Substitutions in a minibinder against ribosomal protein uL10

The target is large ribosomal subunit protein uL10 from a candidate division WOR-3 bacterium. Its binding site is mostly helical, with hydrophobic side chains flanked by charged ones, and extends onto neighbouring strands and loops.

Target sequence: MIKEEKINKVKELKEILQKATGIYFVDFTHIPANELSKIRMRFREEKIRMIVVKNNLCELALRELNFPPETSDFLVGPTALIVANGEPVKAAKIIKELKVLRFKGSVVENRIFYEKDFEFLASIPTKEELYSQIFNYFLSPVWELVFVLENKIRELIFILETLTSEKQKN

The starting binder, 66 residues in two helices: SPKLARAIELVQEMLQIIKEFKEKKQRELAAAGGKSEMLKLMIREITEMQNFYREVLRYLQRMAAQ

Here is the predicted structure of the unmutated complex.
Amino acid sequence: MIKEEKINKVKELKEILQKATGIYFVDFTHIPANELSKIRMRFREEKIRMIVVKNNLCELALRELNFPPETSDFLVGPTALIVANGEPVKAAKIIKELKVLRFKGSVVENRIFYEKDFEFLASIPTKEELYSQIFNYFLSPVWELVFVLENKIRELIFILETLTSEKQKN
Amino acid sequence: SPKLARAIELVQEMLQIIKEFKEKKQRELAAAGGKSEMLKLMIREITEMQNFYREVLRYLQRMAAQ
Repeated sequence: MIKEEKINKVKELKEILQKATGIYFVDFTHIPANELSKIRMRFREEKIRMIVVKNNLCELALRELNFPPETSDFLVGPTALIVANGEPVKAAKIIKELKVLRFKGSVVENRIFYEKDFEFLASIPTKEELYSQIFNYFLSPVWELVFVLENKIRELIFILETLTSEKQKN
Repeated sequence: SPKLARAIELVQEMLQIIKEFKEKKQRELAAAGGKSEMLKLMIREITEMQNFYREVLRYLQRMAAQ
């Protein structure tokens, strides 16, 4: 790869990563090209990008964007980035659903998460799941509890949406 | 972050409410000799809700850690 092509790839990668609310580092070793295309489509359904990267170019892009230096530890071996701009926890759920990608680490809402944190990240509720707490339990035997909690749930959703929007205003 | 601190406080308050409600239903089940299927269902649903918000709390606390 000539120097000009490397510079352009780093610039492009920086533009993609700058807007991300979540970046997941995954190993895609031994995945055939046709299966990789299906995986990429599954992420695209949720407006999440999967990008195969050259580790040294990705490291340079992350450094120039002032990401934690610990992210370099995730750039060992074949690496793809799963880049989310909306609710970052959706990406972790899809990685768990597919069961073919090995999670190496992530940066979610400016916090580092390691391989051991994968099950935790995949268990975090989405906004849709929080709204479902109100609707699904309202018709259940515990509707009285839900009624007491409703305003707190709505405030929580509002705070989480506000935190995500502040990140994306760049 | 004030907003993140408020979110943590909210979830902690919710978990306390859930815990107290769960304990009340557990006492009612015991008073019924452990034989109420409705109370068993309620306790199961409350427990699922409790676990859900415990994970939310863990996430928020991880985000807040410096």

All structures and outcomes here come from computation, not from experiment. Each mutant is built on the best design so far, called the reference, and compared with it. In what follows, residues numbered up to 66 are the binder's, and all higher numbers are the target's.

1. F52Q/Y59A replaces two aromatics in helix 2. Phe52 rests on target Pro125, Glu129, Leu130 and Gln133, and Tyr59 on Phe120 and Ile124. The predicted binding outcome, against the reference, is a loss. Gln52 hydrogen-bonds to Gln133, while Ala59 only grazes Ser123. Removing both rings probably leaves too much surface uncovered, though their shares cannot be separated.

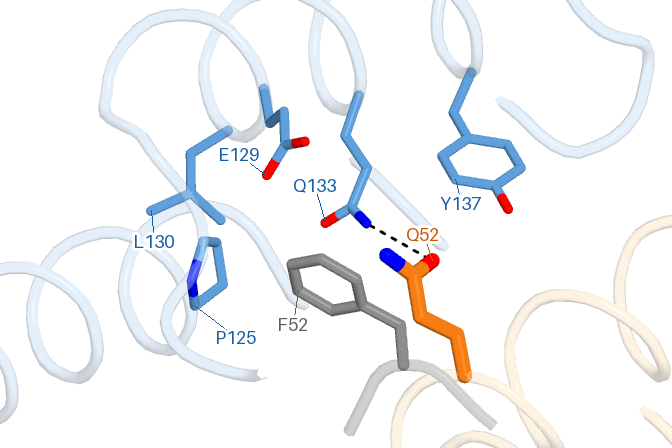
F52Q near target Pro125, Leu130 and Gln133, with the old side chain gray, the new one orange and target residues blue. Dashes in these pictures mark polar contacts in a single prediction; the discussion ignores those that don't recur across predictions.

2. M49T/A65Q changes Met49, which lies against target Tyr137 and Leu145, and Ala65, which has a backbone hydrogen bond with Arg111. Were the binder to take on this pair, the expected result would be weaker binding. Thr49 scarcely reaches Leu145, and Gln65 has no lasting contact. Threonine may be too short and polar for this hydrophobic patch.

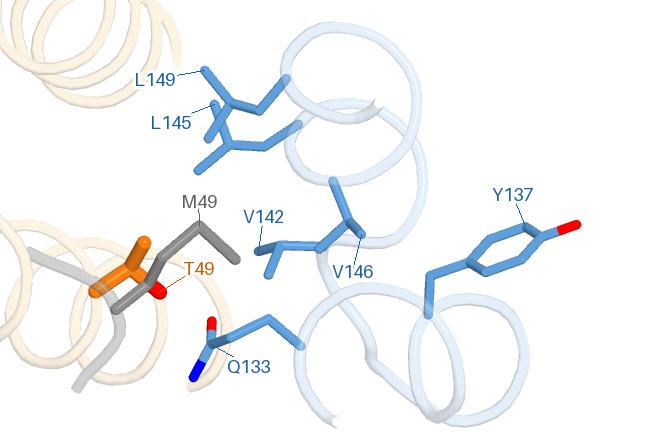
M49T among target Tyr137, Val142, Leu145 and Leu149.

3. M14I/Y59A pairs the alanine at 59 with a change at Met14, which touches target Leu149, Lys152 and Ile153. If you make these substitutions, predicted binding stays about level, and the reference is unchanged. Ile14 keeps Leu149 and Lys152, and Ala59 now touches Phe120. The Tyr59 ring appears dispensable here, perhaps offset by new hydrogen bonds from Lys3 to Thr162 and Tyr53 to Gln133.

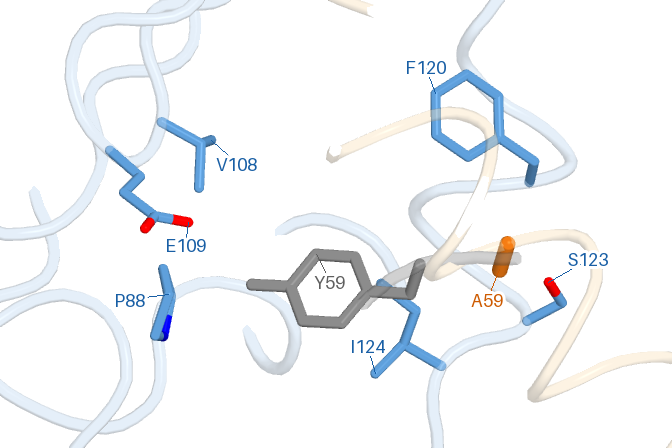
Y59A beside target Phe120, Ser123 and Ile124.

4. Consider M14I/V56Y/Y59A/R62H, which adds two substitutions to the previous pair. Val56 touches target Pro125, while Arg62 lies on Phe113 and Phe120 and forms a salt bridge with Asp117. Relative to the reference, computed affinity is raised, and all four are carried forward. Tyr56 spans Pro125, Leu130 and Leu156, Ala59 meets Ile124, and His62 hydrogen-bonds to Asp117 while retaining Phe120. Since M14I/Y59A alone is neutral, the gain seems to need one or both additions, plausibly the longer reach of tyrosine.

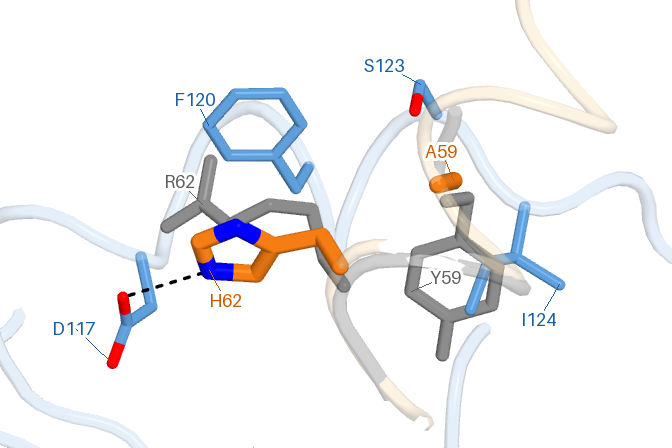
R62H and Y59A near target Asp117, Phe120 and Ile124, with the old binder overlaid on the new pose.

5. M63F/Q66K alters the binder's C-terminal end, where Met63 touches target Phe113 and Ile124, and Gln66 touches Phe113. Once both are made, the modelled interaction is strengthened, and this mutant becomes the reference. Phe63 keeps those contacts and a backbone hydrogen bond with Arg111, and adds packing against Val108, Glu109, Arg111 and Leu121. Lys66 lies along Arg111 and Phe113 and forms a salt bridge with Asp117. Fuller hydrophobic packing and a complementary charge may both contribute.

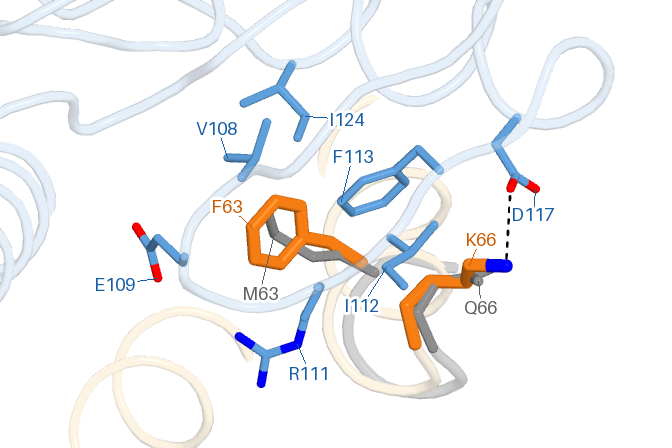
M63F and Q66K with target Val108, Arg111, Phe113, Asp117 and Ile124.

6. E55Q/H62E moves a negative charge along helix 2. Glu55 touches target Ser123, and His62 touches Phe120. With the reference as the comparison, the predicted outcome is a large loss of binding. Gln55 only brushes Ser123 and Glu62 stays on Phe120, while Phe63 loses Leu121 and Lys66 loses Arg111. A likely cause is repulsion between Glu62 and nearby target Asp117.

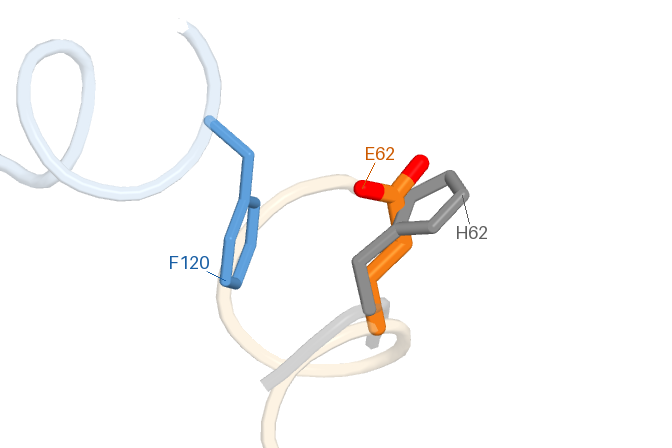
H62E next to target Phe120.

7. L10D/F63M changes Leu10, which sits against target Lys152, Glu155 and Leu156, and removes the Phe63 ring from the patch around Val108 and Leu121. Were the binder to adopt both, the computed result would be a loss of binding. Asp10 gains a salt bridge with Lys152 but lies close to the like-charged Glu155. Met63 packs only against Phe113 and Ile124. Either the charge conflict or the reduced packing could be responsible.

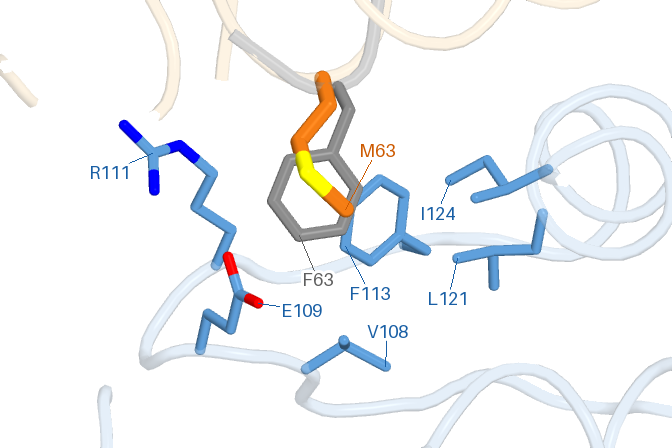
F63M among target Val108, Phe113, Leu121 and Ile124.

8. L4I/Y56V/H62R/K66Q restores three starting residues and changes Leu4, which hardly meets the target. Tyr56 covers target Pro125 and Leu130, His62 touches Phe120, and Lys66 pairs with Asp117. If you make all four, predicted binding goes down. Ile4 reaches Leu163, but Val56 keeps only Pro125, Arg62 finds no stable partner, and Gln66 holds Asp117 by a hydrogen bond alone. The losses toward the C-terminus probably outweigh the new contact.

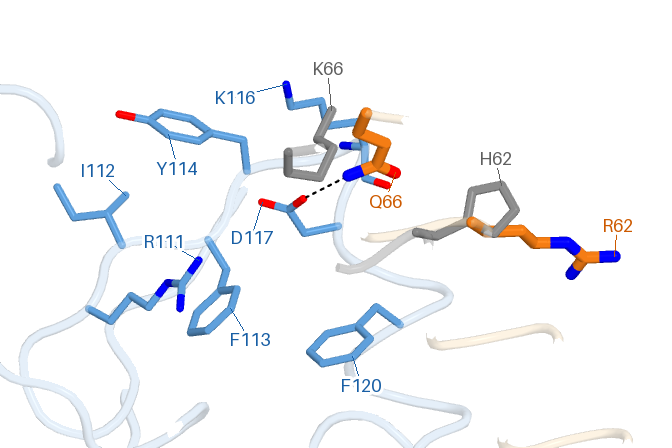
K66Q and H62R near target Arg111, Phe113, Asp117 and Phe120.

9. Consider M42Q/I46S, which makes two hydrophobic positions polar. Met42 lies on target Pro141 and Val142, and Ile46 on Val142 and Leu145. Modelled affinity is raised relative to the reference, and both substitutions are kept. Gln42 stays against Pro141 and hydrogen-bonds to its backbone, while Ser46 makes little contact. Phe21 gains Val142, and Glu45 gains Pro141. The hydrogen bond may help, and the small serine may let its neighbours settle closer.

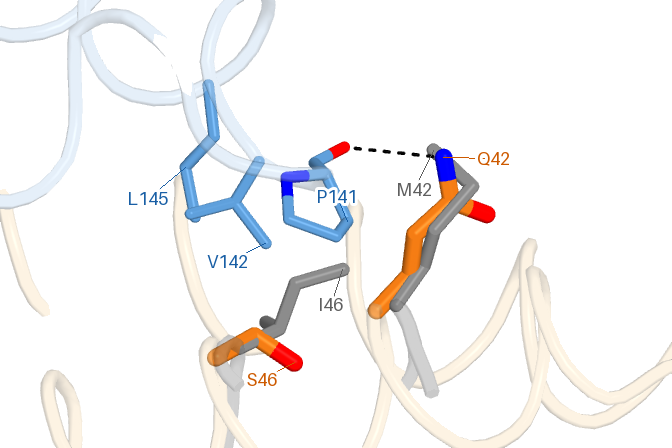
M42Q and I46S facing target Pro141, Val142 and Leu145.

10. K3F/R6H/Q42V/E45V replaces four polar residues. Lys3 and Arg6 form salt bridges with target Glu166 and Glu155, respectively, Gln42 hydrogen-bonds to the Pro141 backbone, and Glu45 to Ser140. Once these changes are made, the predicted interaction is severely undermined. Phe3 and both valines still pack against the target, and His6 hydrogen-bonds to Glu155, but both salt bridges and both original hydrogen bonds disappear. The remaining contacts apparently cannot make up for them.

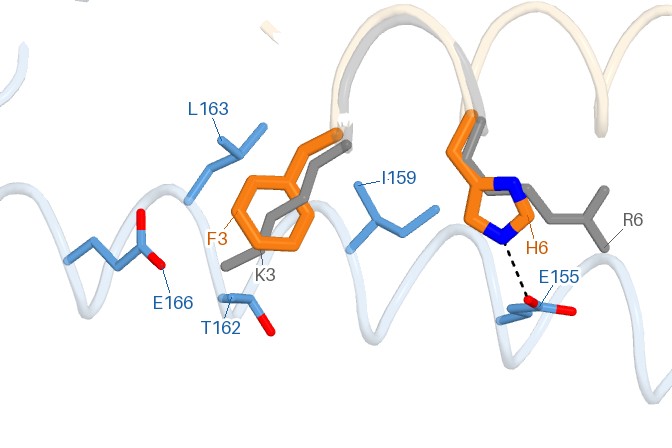
K3F and R6H alongside target Glu155, Ile159, Leu163 and Glu166.

11. A59T/K66N changes Ala59, which touches target Ser123 and Ile124, and Lys66, which engages Arg111, Phe113, Asp117 and the Ile112 backbone. The computed binding outcome, against the reference, is a large loss. Thr59 touches Phe120 and Ser123, while Asn66 merely skims Lys116, and His62 loses its hydrogen bond to Asp117. Asparagine probably lacks the length and charge to stand in for lysine, though threonine may also contribute.

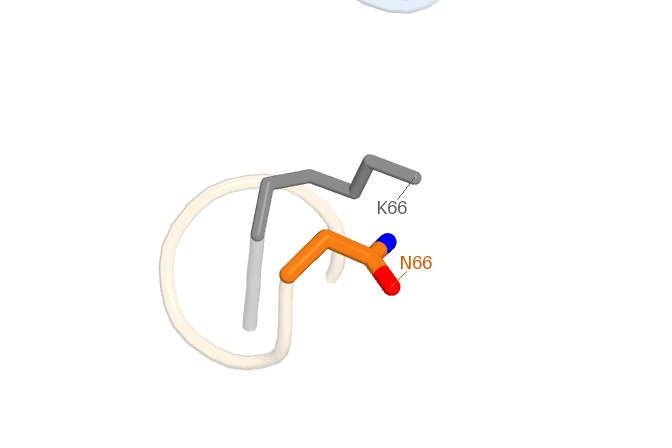
K66N with the old binder overlaid on the new pose and no target residue near enough to draw.

12. H62E/K66Q replaces both partners of target Asp117, the hydrogen-bonding His62 and the salt-bridging Lys66. Were the binder to take on this pair, much weaker binding would be expected. Glu62 has no persistent contact, Gln66 hardly reaches Asp117, and Phe63 loses Leu121 and Ile124. As in mutant 6, making this end more negative appears to loosen it from the target.

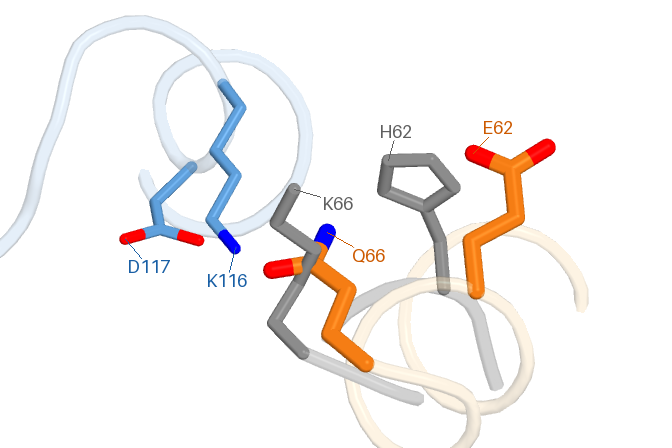
K66Q and H62E near target Lys116 and Asp117, with the old binder superimposed on the new pose.

13. K3Y/E45N/Y53F/K66Y spans the interface. Lys3 pairs with target Glu166 and Lys66 with Asp117, Glu45 hydrogen-bonds to Ser140, and Tyr53 lies on Gln133 and Ile153. If you make these substitutions, predicted binding falls sharply. The mutant cannot be placed reliably on the target, so its contacts offer no explanation. Removing a salt bridge at each end is one possible cause.

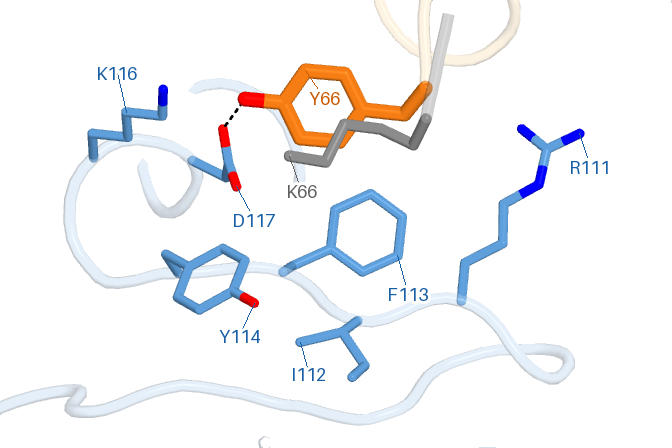
K66Y with target Arg111, Phe113 and Asp117.

14. Consider Q42G/A64F. Gln42 hydrogen-bonds to the backbone of target Pro141, and Ala64 only grazes Arg111. Relative to the reference, computed affinity is greatly lowered. Gly42 gives up the hydrogen bond and nearly all contact, Phe64 finds no steady partner, and Phe63 loses Val108 and Glu109. Glycine may also destabilize the helix, and the added ring may displace its neighbour.

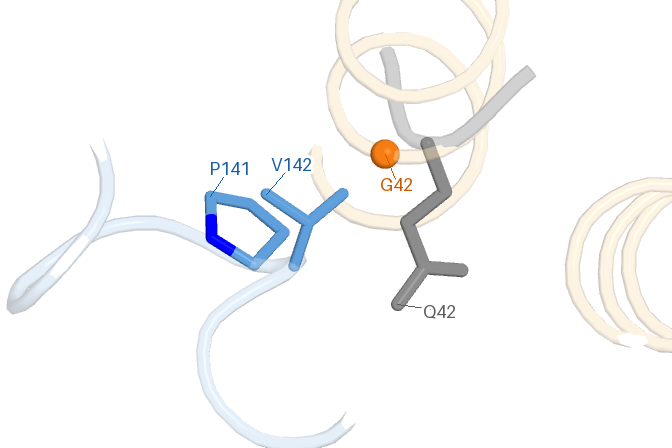
Q42G opposite target Pro141 and Val142.

15. F52Q/E55R changes Phe52, still on target Pro125, Glu129, Leu130 and Gln133, and Glu55, which hydrogen-bonds to Ser123. Once both are made, the modelled interaction is strengthened, and the mutant becomes the reference. Gln52 only brushes Gln133 and Arg55 has no stable contact, although Tyr53 gains a hydrogen bond to Gln133 and Ile14 reaches Ile153. Other contacts are lost, so the interface does not readily explain the gain. F52Q also appears in mutant 1, a predicted loss, so the accompanying residues seem to matter.

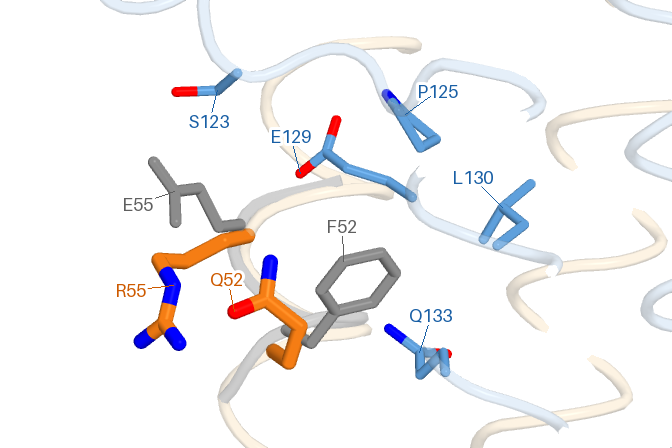
F52Q and E55R near target Ser123, Pro125, Glu129 and Gln133.

16. I17F/M49V changes Ile17, which lies on target Val148, Leu149 and Lys152, and Met49, which touches Tyr137 and Leu149. The predicted binding outcome, compared with the reference, is a loss. Phe17 meets the same residues as isoleucine, while Val49 keeps only Tyr137. Together with mutant 2, this suggests that short, branched side chains suit position 49 poorly, though neither mutant isolates the effect.

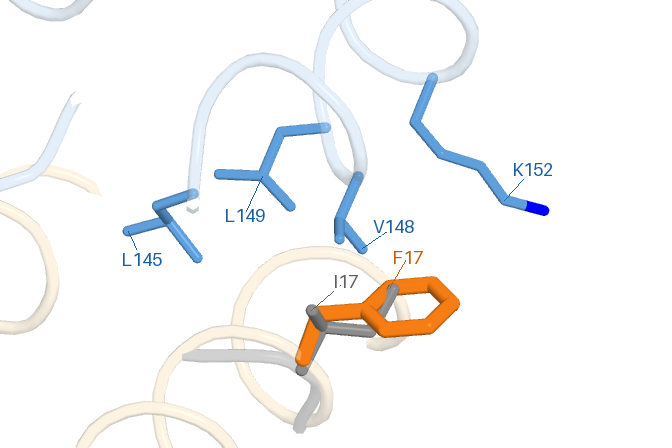
I17F against target Leu145, Val148, Leu149 and Lys152.

17. L41V/A59F shortens Leu41, which touches target Pro141, and enlarges Ala59, which sits against Phe120, Ser123 and Ile124. Were the binder to take on both, the predicted result would be a large loss of binding. Val41 keeps Pro141, and Phe59 touches Val89, Phe120 and Ile124. However, Leu60 loses Ile124, and the hydrogen bonds from Tyr56 to Gln133 and His62 to Asp117 break. The starting design accommodates tyrosine at 59, but a ring may now crowd the remodelled interface.

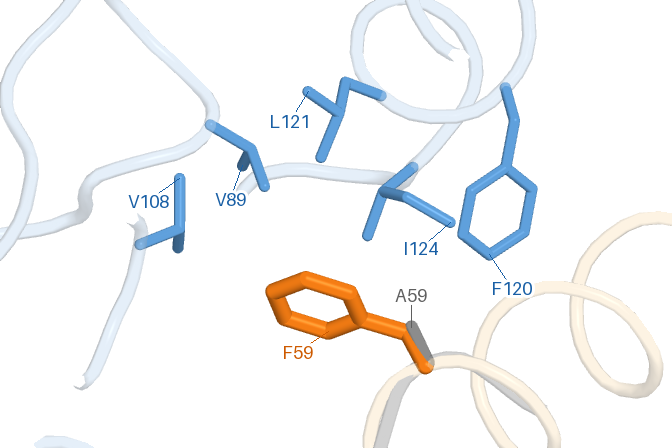
A59F near target Val89, Phe120 and Ile124, with the old binder overlaid on the new pose.

The best design overall is mutant 15, which carries M14I/M42Q/I46S/F52Q/E55R/V56Y/Y59A/R62H/M63F/Q66K. It is predicted to bind far better than the starting design, and its interface is modelled with confidence.

Final sequence: SPKLARAIELVQEILQIIKEFKEKKQRELAAAGGKSEMLKLQIRESTEMQNQYRRYLRALQHFAAK

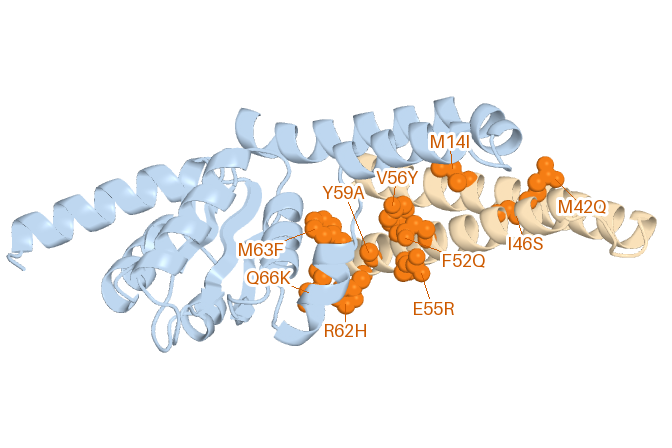
The final complex, with the target pale blue, the binder pale orange and side chains that differ from the start as orange spheres.

Against this target, the predictions favor a hydrophobic binding face with complementary charges at both ends. On binder helix 1, Leu10, Ile14, Ile17, Ile18 and Phe21 cover the target from Val142 to Leu156, while Lys3, Arg6 and Glu13 pair with Glu166, Glu155 and Lys152. On helix 2, they favor a hydrogen-bonding glutamine at 42 with a small serine at 46, a long methionine at 49 and a tyrosine at 56 that reaches target Leu130. Glutamine at 52 with arginine at 55 is also favored, for unclear reasons. Near the C-terminus, the preferred set is a small Ala59, an aromatic Phe63 in the patch around target Val108 and Leu121, and His62 and Lys66 facing target Asp117.

The predictions argue against acidic residues at binder positions 10 and 62, short branched ones at 49, glycine or valine at 42, renewed bulk at 59, and removing the positive charges at 3, 6 and 66. Every mutant combines substitutions, so these preferences are firmer for the combinations than for any single position.